The target was a hemerythrin-like domain-containing protein from Agaricomycetes.

Target sequence: MSTLTDKIKEDHQEMYEYYDNYAKAKGNVDEQARWSRQLTWEVARHAVGEEIVVYPLMEKYMGDLGLKLANEDREQHQDVKQWLYELESIKPGTAEHEMQLKKIMDHLHDHNDSEEVNDLPRLEPHLGTQGSKDAAASFSRTKKFVPTRAHPSAPNKPPYETLAGFLALPVDRLKDLFSAFPTEEMKAKATSS

Starting nanobody, numbered sequentially along the chain: QVQLQESGGGLVQAGDSLRLSCAASGRNFTILIAGWFRQAPGKEREFVAASFWLTFYADSVKGRFTISRNNAKNTVYLQMNSLKPEDTAVYYCVALVVLYSDNPFDIDFATYWGQGTQVTVSS

Backbone model:
Amino acid sequence: MSTLTDKIKEDHQEMYEYYDNYAKAKGNVDEQARWSRQLTWEVARHAVGEEIVVYPLMEKYMGDLGLKLANEDREQHQDVKQWLYELESIKPGTAEHEMQLKKIMDHLHDHNDSEEVNDLPRLEPHLGTQGSKDAAASFSRTKKFVPTRAHPSAPNKPPYETLAGFLALPVDRLKDLFSAFPTEEMKAKATSS
Amino acid sequence: QVQLQESGGGLVQAGDSLRLSCAASGRNFTILIAGWFRQAPGKEREFVAASFWLTFYADSVKGRFTISRNNAKNTVYLQMNSLKPEDTAVYYCVALVVLYSDNPFDIDFATYWGQGTQVTVSS
Repeated sequence: MSTLTDKIKEDHQEMYEYYDNYAKAKGNVDEQARWSRQLTWEVARHAVGEEIVVYPLMEKYMGDLGLKLANEDREQHQDVKQWLYELESIKPGTAEHEMQLKKIMDHLHDHNDSEEVNDLPRLEPHLGTQGSKDAAASFSRTKKFVPTRAHPSAPNKPPYETLAGFLALPVDRLKDLFSAFPTEEMKAKATSS
Repeated sequence: QVQLQESGGGLVQAGDSLRLSCAASGRNFTILIAGWFRQAPGKEREFVAASFWLTFYADSVKGRFTISRNNAKNTVYLQMNSLKPEDTAVYYCVALVVLYSDNPFDIDFATYWGQGTQVTVSS
């Protein structure tokens, strides 16, 4: 079982890989759009996992320093959230889209590095080996939005799928009508370089 | 446990606005994702809007409907502007919540649905 720090670092590397794939796709509007969507979704899921699992642990175990760091991290997340929202109105394949995504990624690099250098090394000793593995599992579940139960009071007994499951899969159900994520062929081409 | 209660539905004229509210109550929870679905007579339930870290809208309501949240009140809102007869439906609030326990590593997730509120838009 991976530690919390291992899981966070893996996610950060995935973001950088998606951005690299976006940059490599210059000249191909469809591929850039798909990699941008994949990156946006990964950033959103990762940020939520941190806000739900990681930052509360920092506050609980690291006193005033933990609260200060967690709040700084939350503010940095709000900047990214605003810029990603603005990105949705910018056409992929334009210089404006590339500039906005680069701004987002430069900010994320600084944010992610600070977490890996400052936040997580200070948090891990408080968690201990098993605590870190438990936190990593909670982080992974939060990112995957895996529900453990449905509420029985639903009036028409609709499918007891979670809203998160619906949102995580709308692209697959609606891909003929809406933008899609990178294809398996695109992913294979990106990893062969 | 968590319970969701919708309010704000009613009968309005085409072009009018309505604001739906969904209040979540319970202990030791936070709303991770909240959203709205609707079901017109004889139709399947369909997605309307969701509030996650980002917001999402069905194409049929984009630009007319706005989802928002007040996390301090555990309340989710759907502002519905420029209503059309096609918007007539029972609107259901849904939330994926994080459930906390005394053990900070024992986090669980659960989905709850509200009972629905009727919105009727006359031509």

Every structure and binding effect described here was computed, not measured.

## Round 1: positions 50, 98 and 100

All told, the A50→Y + V98→I + Y100→I variant was predicted to bind far more weakly than the starting design, the first incumbent. In CDR2, A50 had made no stable contact, while in CDR3, V98 had rested against the target's I52 and Y100 had grazed it. The variant could not be placed reliably, so no single substitution could be blamed.

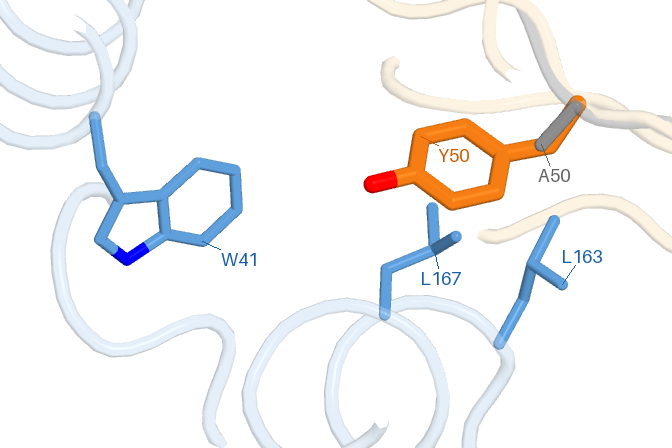
A50→Y is overlaid on the earlier pose near the target's W41, L163 and L167, with the old side chain gray, the new one orange and target residues blue. In every panel, a dashed line is a polar contact in that particular model; the text follows the consensus of the predictions, so the two can differ.

## Round 2: position 98

With V98→W in place, the binder plausibly bound worse, according to the model. Valine had offered a compact hydrophobic partner to the target's I52. Tryptophan gave no dependable binding geometry, perhaps because its indole ring was too large for the site.

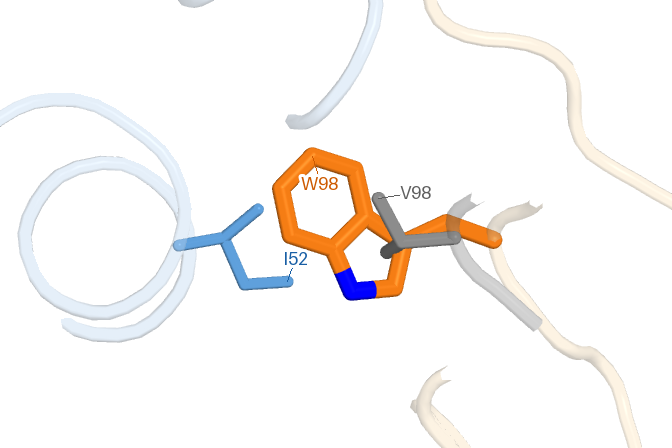
V98→W is shown beside the target's I52.

## Round 3: positions 30 and 54

The T30→S + L54→A complex was computed to be much less tight than the incumbent's. T30 in CDR1 had only brushed the target's I52, and L54 in CDR2 had lightly touched its T40, A44 and K81. Both substitutions removed nonpolar surface, and the binder's placement became uncertain. Such faint contacts did not explain so large a loss.

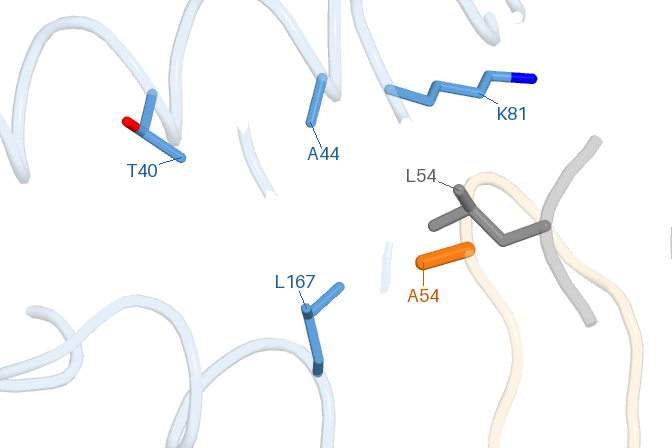
L54→A is shown with the target's T40, A44 and K81.

## Round 4: positions 105, 109 and 111

F105→W + F109→S + T111→G, all in CDR3, gave weaker predicted binding than the incumbent. F105 had lain among the target's L57, L127, G131, D134 and A135, with a backbone hydrogen bond to S138. F109 had covered the target's R141 and T142, with a backbone hydrogen bond to T148, and T111 had skimmed its H151. No trustworthy complex emerged. Crowding at 105, lost surface at 109 and glycine's flexibility were all possible causes.

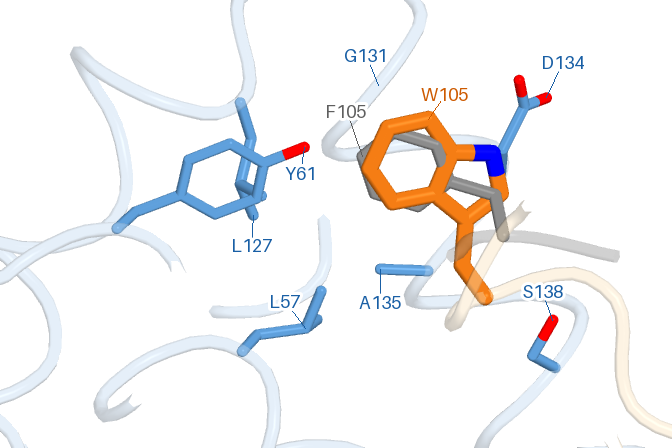
F105→W is shown among the target's L57, L127, G131, D134 and A135.

## Round 5: positions 52 and 105

F52→Y + F105→W likely made a poorer binder than the incumbent, by the prediction. F52 in CDR2 had occupied a hydrophobic patch formed by the target's W41, A44, V48 and F145, where a tyrosine hydroxyl might lack a partner. Again the position of the binder was unresolved. Both variants carrying W105 had lost, though neither isolated it.

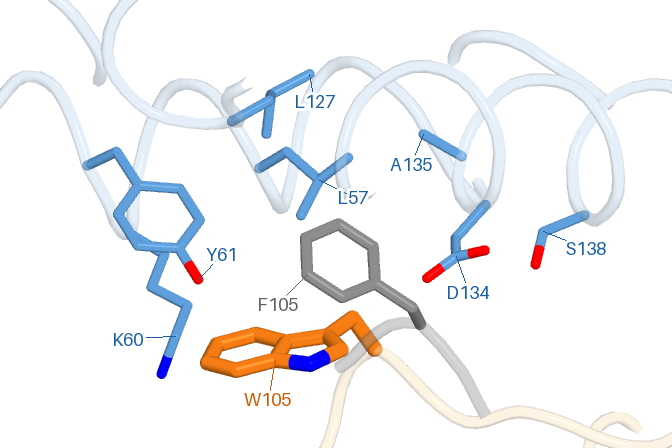
F105→W is overlaid on the earlier pose near the target's L57, L127 and A135.

## Round 6: positions 33 and 54

With I33→V + L54→D, the modelled binder appeared to fall far short of the incumbent. I33 in CDR1 had nestled against the target's F145, L163 and L167, and L54 had sat near its T40, A44 and K81. The model found no convincing arrangement. Valine may have underfilled the hydrophobic patch, or aspartate may have been costly to shield from water.

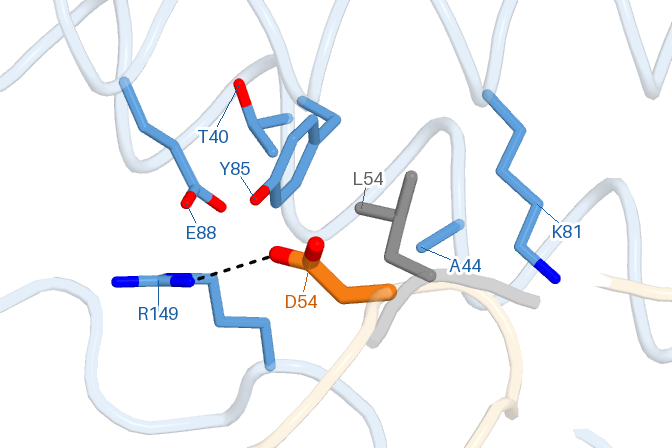
L54→D is shown near the target's T40, A44 and K81.

## Round 7: positions 55, 56 and 105

The T55→R + F56→I + F105→I variant was predicted to bind more strongly, and became the incumbent. In CDR2, T55 had lacked a stable partner, whereas R55 lay against the target's Y85. I56 kept the contact with the target's W41 and added Y160 and L163. I105 retained most of phenylalanine's contacts, including the backbone bond to S138, but gave up the target's L127.

The binder also shifted. Its W53 gained packing against the target's E51, L54 met W41, and D102 formed a backbone hydrogen bond to K60. Smaller branched side chains may have let it settle better, but the credit belonged to the substitutions as a set.

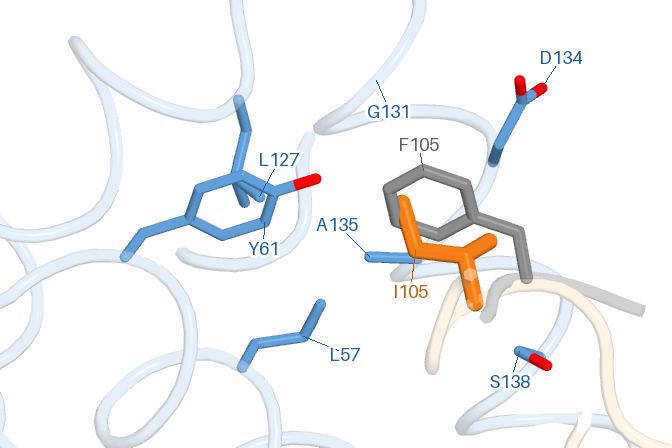
F105→I is shown among the target's L57, G131, D134, A135 and S138.

## Round 8: positions 52, 100 and 104

With F52→I + Y100→L + P104→S, the computed binding was far worse. In the shifted incumbent, F52 had touched the target's W41, A44 and V146. Y100 had leaned on the target's I52 and hydrogen-bonded to its backbone, while P104 in CDR3 had met its P56, L57 and K60. The variant had no credible placement. It had lost an aromatic ring at 52, a hydroxyl at 100 and proline's rigidity, any of which could have mattered.

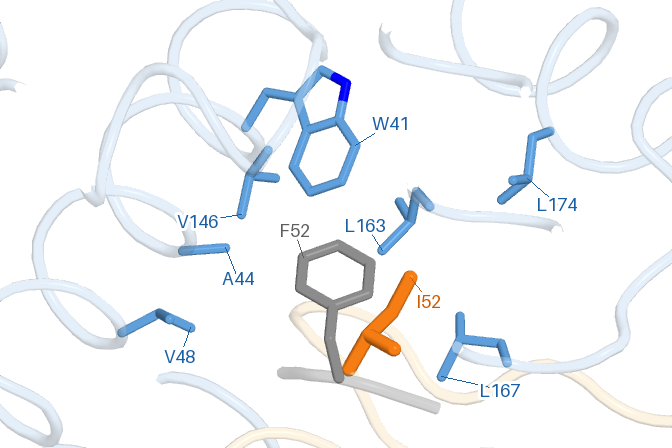
F52→I is shown with the target's W41, A44 and V146.

## Round 9: position 109

The F109→Q complex was predicted to be tighter than the incumbent's, and this variant took over. Phenylalanine had rested on the target's R141, T142 and F145. Glutamine hydrogen-bonded to the backbone of R141 and V146 and lay along F145, V146 and P147, while its main chain paired with that of T148 and R149. An amide can satisfy exposed backbone groups as a phenyl ring cannot, which probably suited this target loop.

The binder moved again. Its L32 reached the target's T142, L96 reached P147, and F52 exchanged V146 for F145. L54 lost the target's T40, and Y100 no longer packed against its I52.

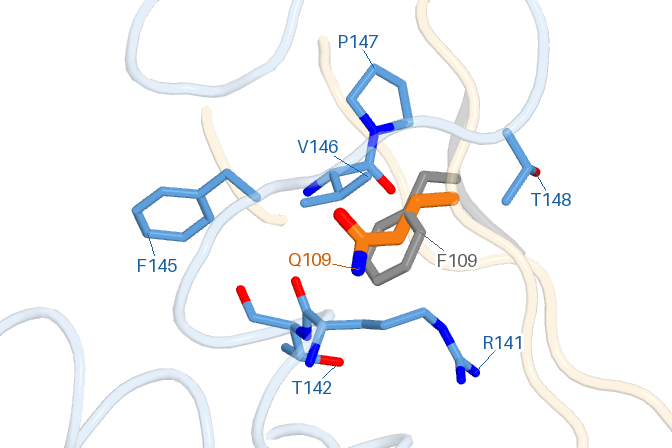
F109→Q is shown with the target's R141, F145, V146, P147 and T148.

## Round 10: position 111

T111→E gave predicted binding about as strong as the incumbent's, and was not kept. Threonine had shared a main-chain hydrogen bond with the target's H151. Glutamate instead lay against the target's T162 and L163 and hydrogen-bonded to the backbone of L163 and A164. The binder's F37 also met the target's E161, and D108 bonded to T148. However, the binder's E44 came close to the like-charged E161, which may have offset these gains.

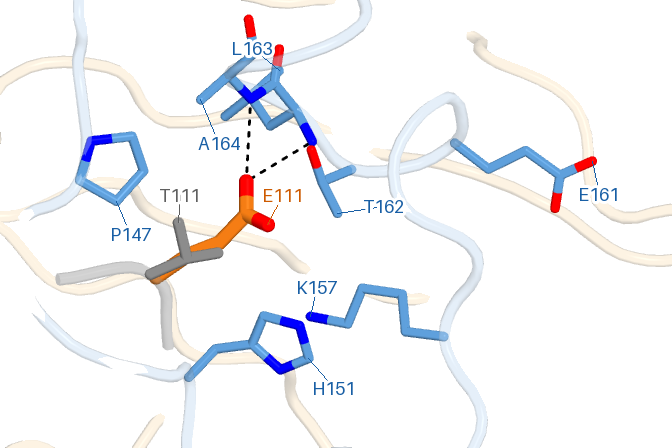
T111→E is shown with the target's H151, T162, L163 and A164.

## Round 11: position 55

R55→Y was expected to make a much poorer binder than the incumbent. Tyrosine touched the target's Y85 just as arginine had, so the local contacts did not explain the drop. The visible losses were distant: the binder's L96 left the target's P147, and Q109 lost its backbone bonds with T148. The rigid ring may have disturbed how the whole binder sat.

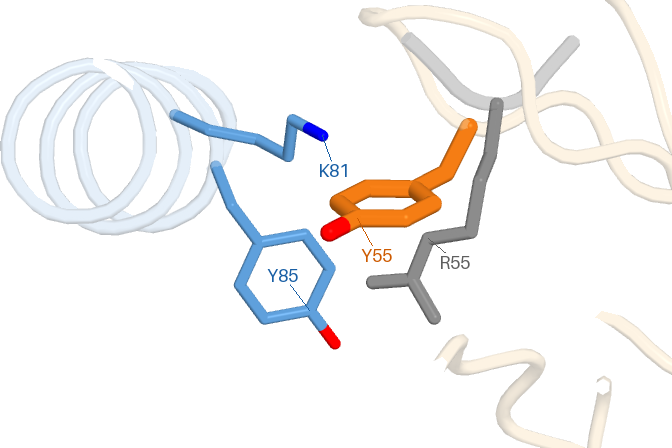
R55→Y is shown beside the target's K81 and Y85.

## Round 12: positions 104 and 111

With P104→N + T111→E, the binder was predicted to outbind the incumbent, and replaced it. N104 kept proline's contact with the target's K60 but left L57. E111 again traded H151 for the target's T162, L163 and A164. The binder's N103 gained a backbone hydrogen bond to the target's Y61, I105 moved from L57 to L127, and Q109 bonded to T142. Meanwhile T30 lost the target's I52, and R55 lost Y85.

Since T111→E alone had been neutral, P104→N appeared to make the difference, at least alongside E111. Removing proline's constraint may have let CDR3 fit more closely.

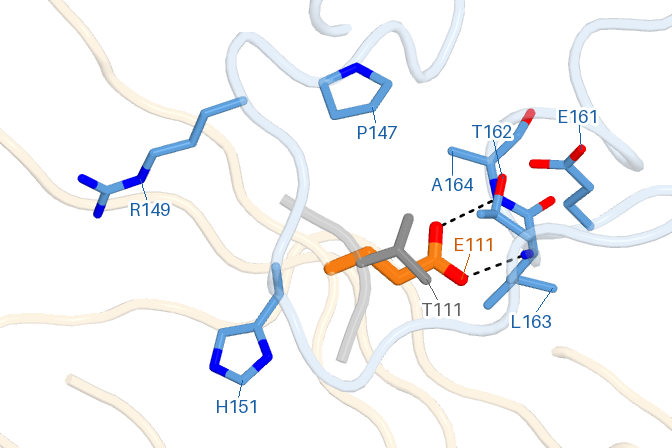
T111→E is shown with the target's T162, L163 and A164.

## Round 13: positions 27 and 30

Overall, the R27→V + T30→I variant was predicted to bind about as well as the incumbent, which stayed. R27 had made no lasting contact and T30 had at most grazed the target's I52. Neither new CDR1 residue engaged the target, which probably explained the tie. Elsewhere, the binder's R55 gained a hydrogen bond to the target's Y85 and W113 met S153, without evident benefit.

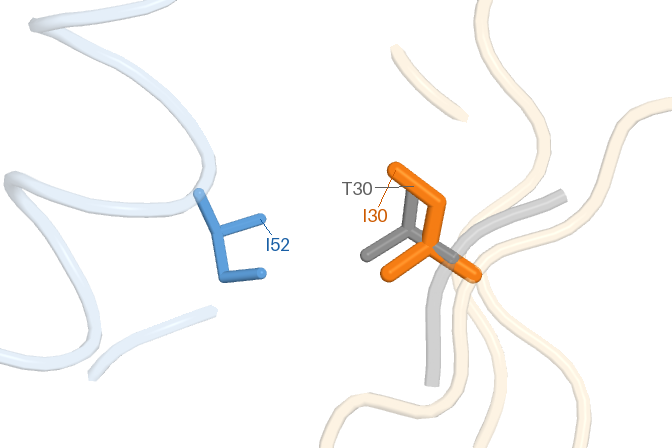
T30→I is shown near the target's I52.

## Round 14: positions 56 and 100

With I56→L + Y100→D, the model indicated much worse binding. I56 had by then only skirted the target's W41 and L167, whereas Y100 had rested on its P56 and hydrogen-bonded to the backbone of its I52. The variant could not be positioned with confidence. Losing tyrosine seemed the likelier cause, as a carboxylate cannot ordinarily donate a hydrogen bond, but this was not tested separately.

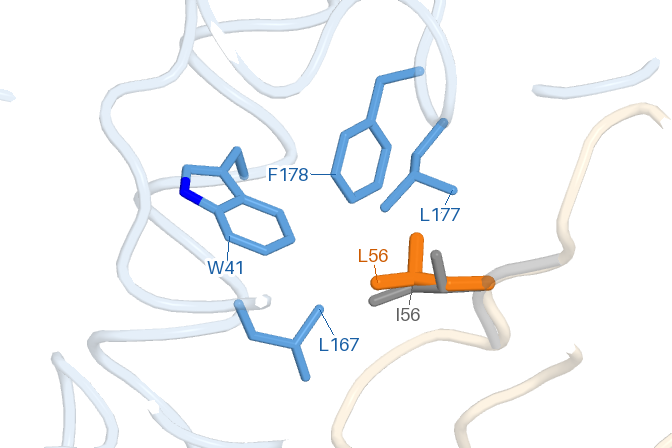
I56→L is overlaid on the earlier pose near the target's W41 and L167.

## Round 15: positions 52 and 100

The F52→Y + Y100→E complex was computed to be far less tight than the incumbent's. F52 had sat among the target's W41, A44, V48 and F145, and Y100 had engaged its I52 and P56. No reliable structure resulted. Both substitutions brought more polarity to largely nonpolar surfaces, and either could have been responsible.

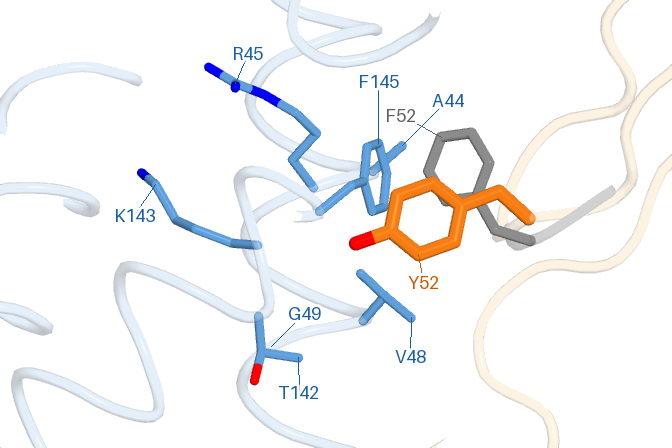
F52→Y is overlaid on the earlier pose near the target's A44, V48 and F145.

## The resulting design

The best design was that of round 12, carrying T55→R + F56→I + P104→N + F105→I + F109→Q + T111→E. It was predicted to bind far better than the start, with a confidently modelled interface.

Its sequence: QVQLQESGGGLVQAGDSLRLSCAASGRNFTILIAGWFRQAPGKEREFVAASFWLRIYADSVKGRFTISRNNAKNTVYLQMNSLKPEDTAVYYCVALVVLYSDNNIDIDQAEYWGQGTQVTVSS

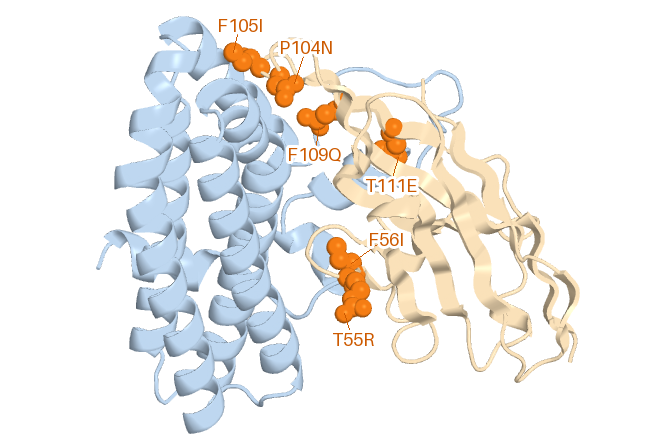
The final complex is shown with the target pale blue, the binder pale orange and side chains that differ from the start as orange spheres.

## What the target wanted

The predictions favored a hydrophobic core, with the binder's L32, I33, F52, L54, L96 and V98 covering the target's helical face around W41, A44, V48 and I52 and the nearby F145 and L163. The binder's W53, never varied, contacted a broad patch including the target's V43, H77 and V80 and hydrogen-bonded to E51.

In CDR3, they favored hydrogen bonds to the target's backbone: tyrosine at 100 for I52, glutamine at 109 for the loop around T148, and, together with asparagine at 104, glutamate at 111 for L163 and A164. Glutamine at 109 was the only improvement made by a lone substitution. Isoleucine at 105, against the target's L127 and A135, was favored jointly with R55 and I56.

The clearest things to avoid were tryptophan at 98 and tyrosine at 55, each predicted to weaken binding on its own. Every variant that replaced F52, L54 or Y100, or carried W105, also fared worse, although always in combination with other substitutions.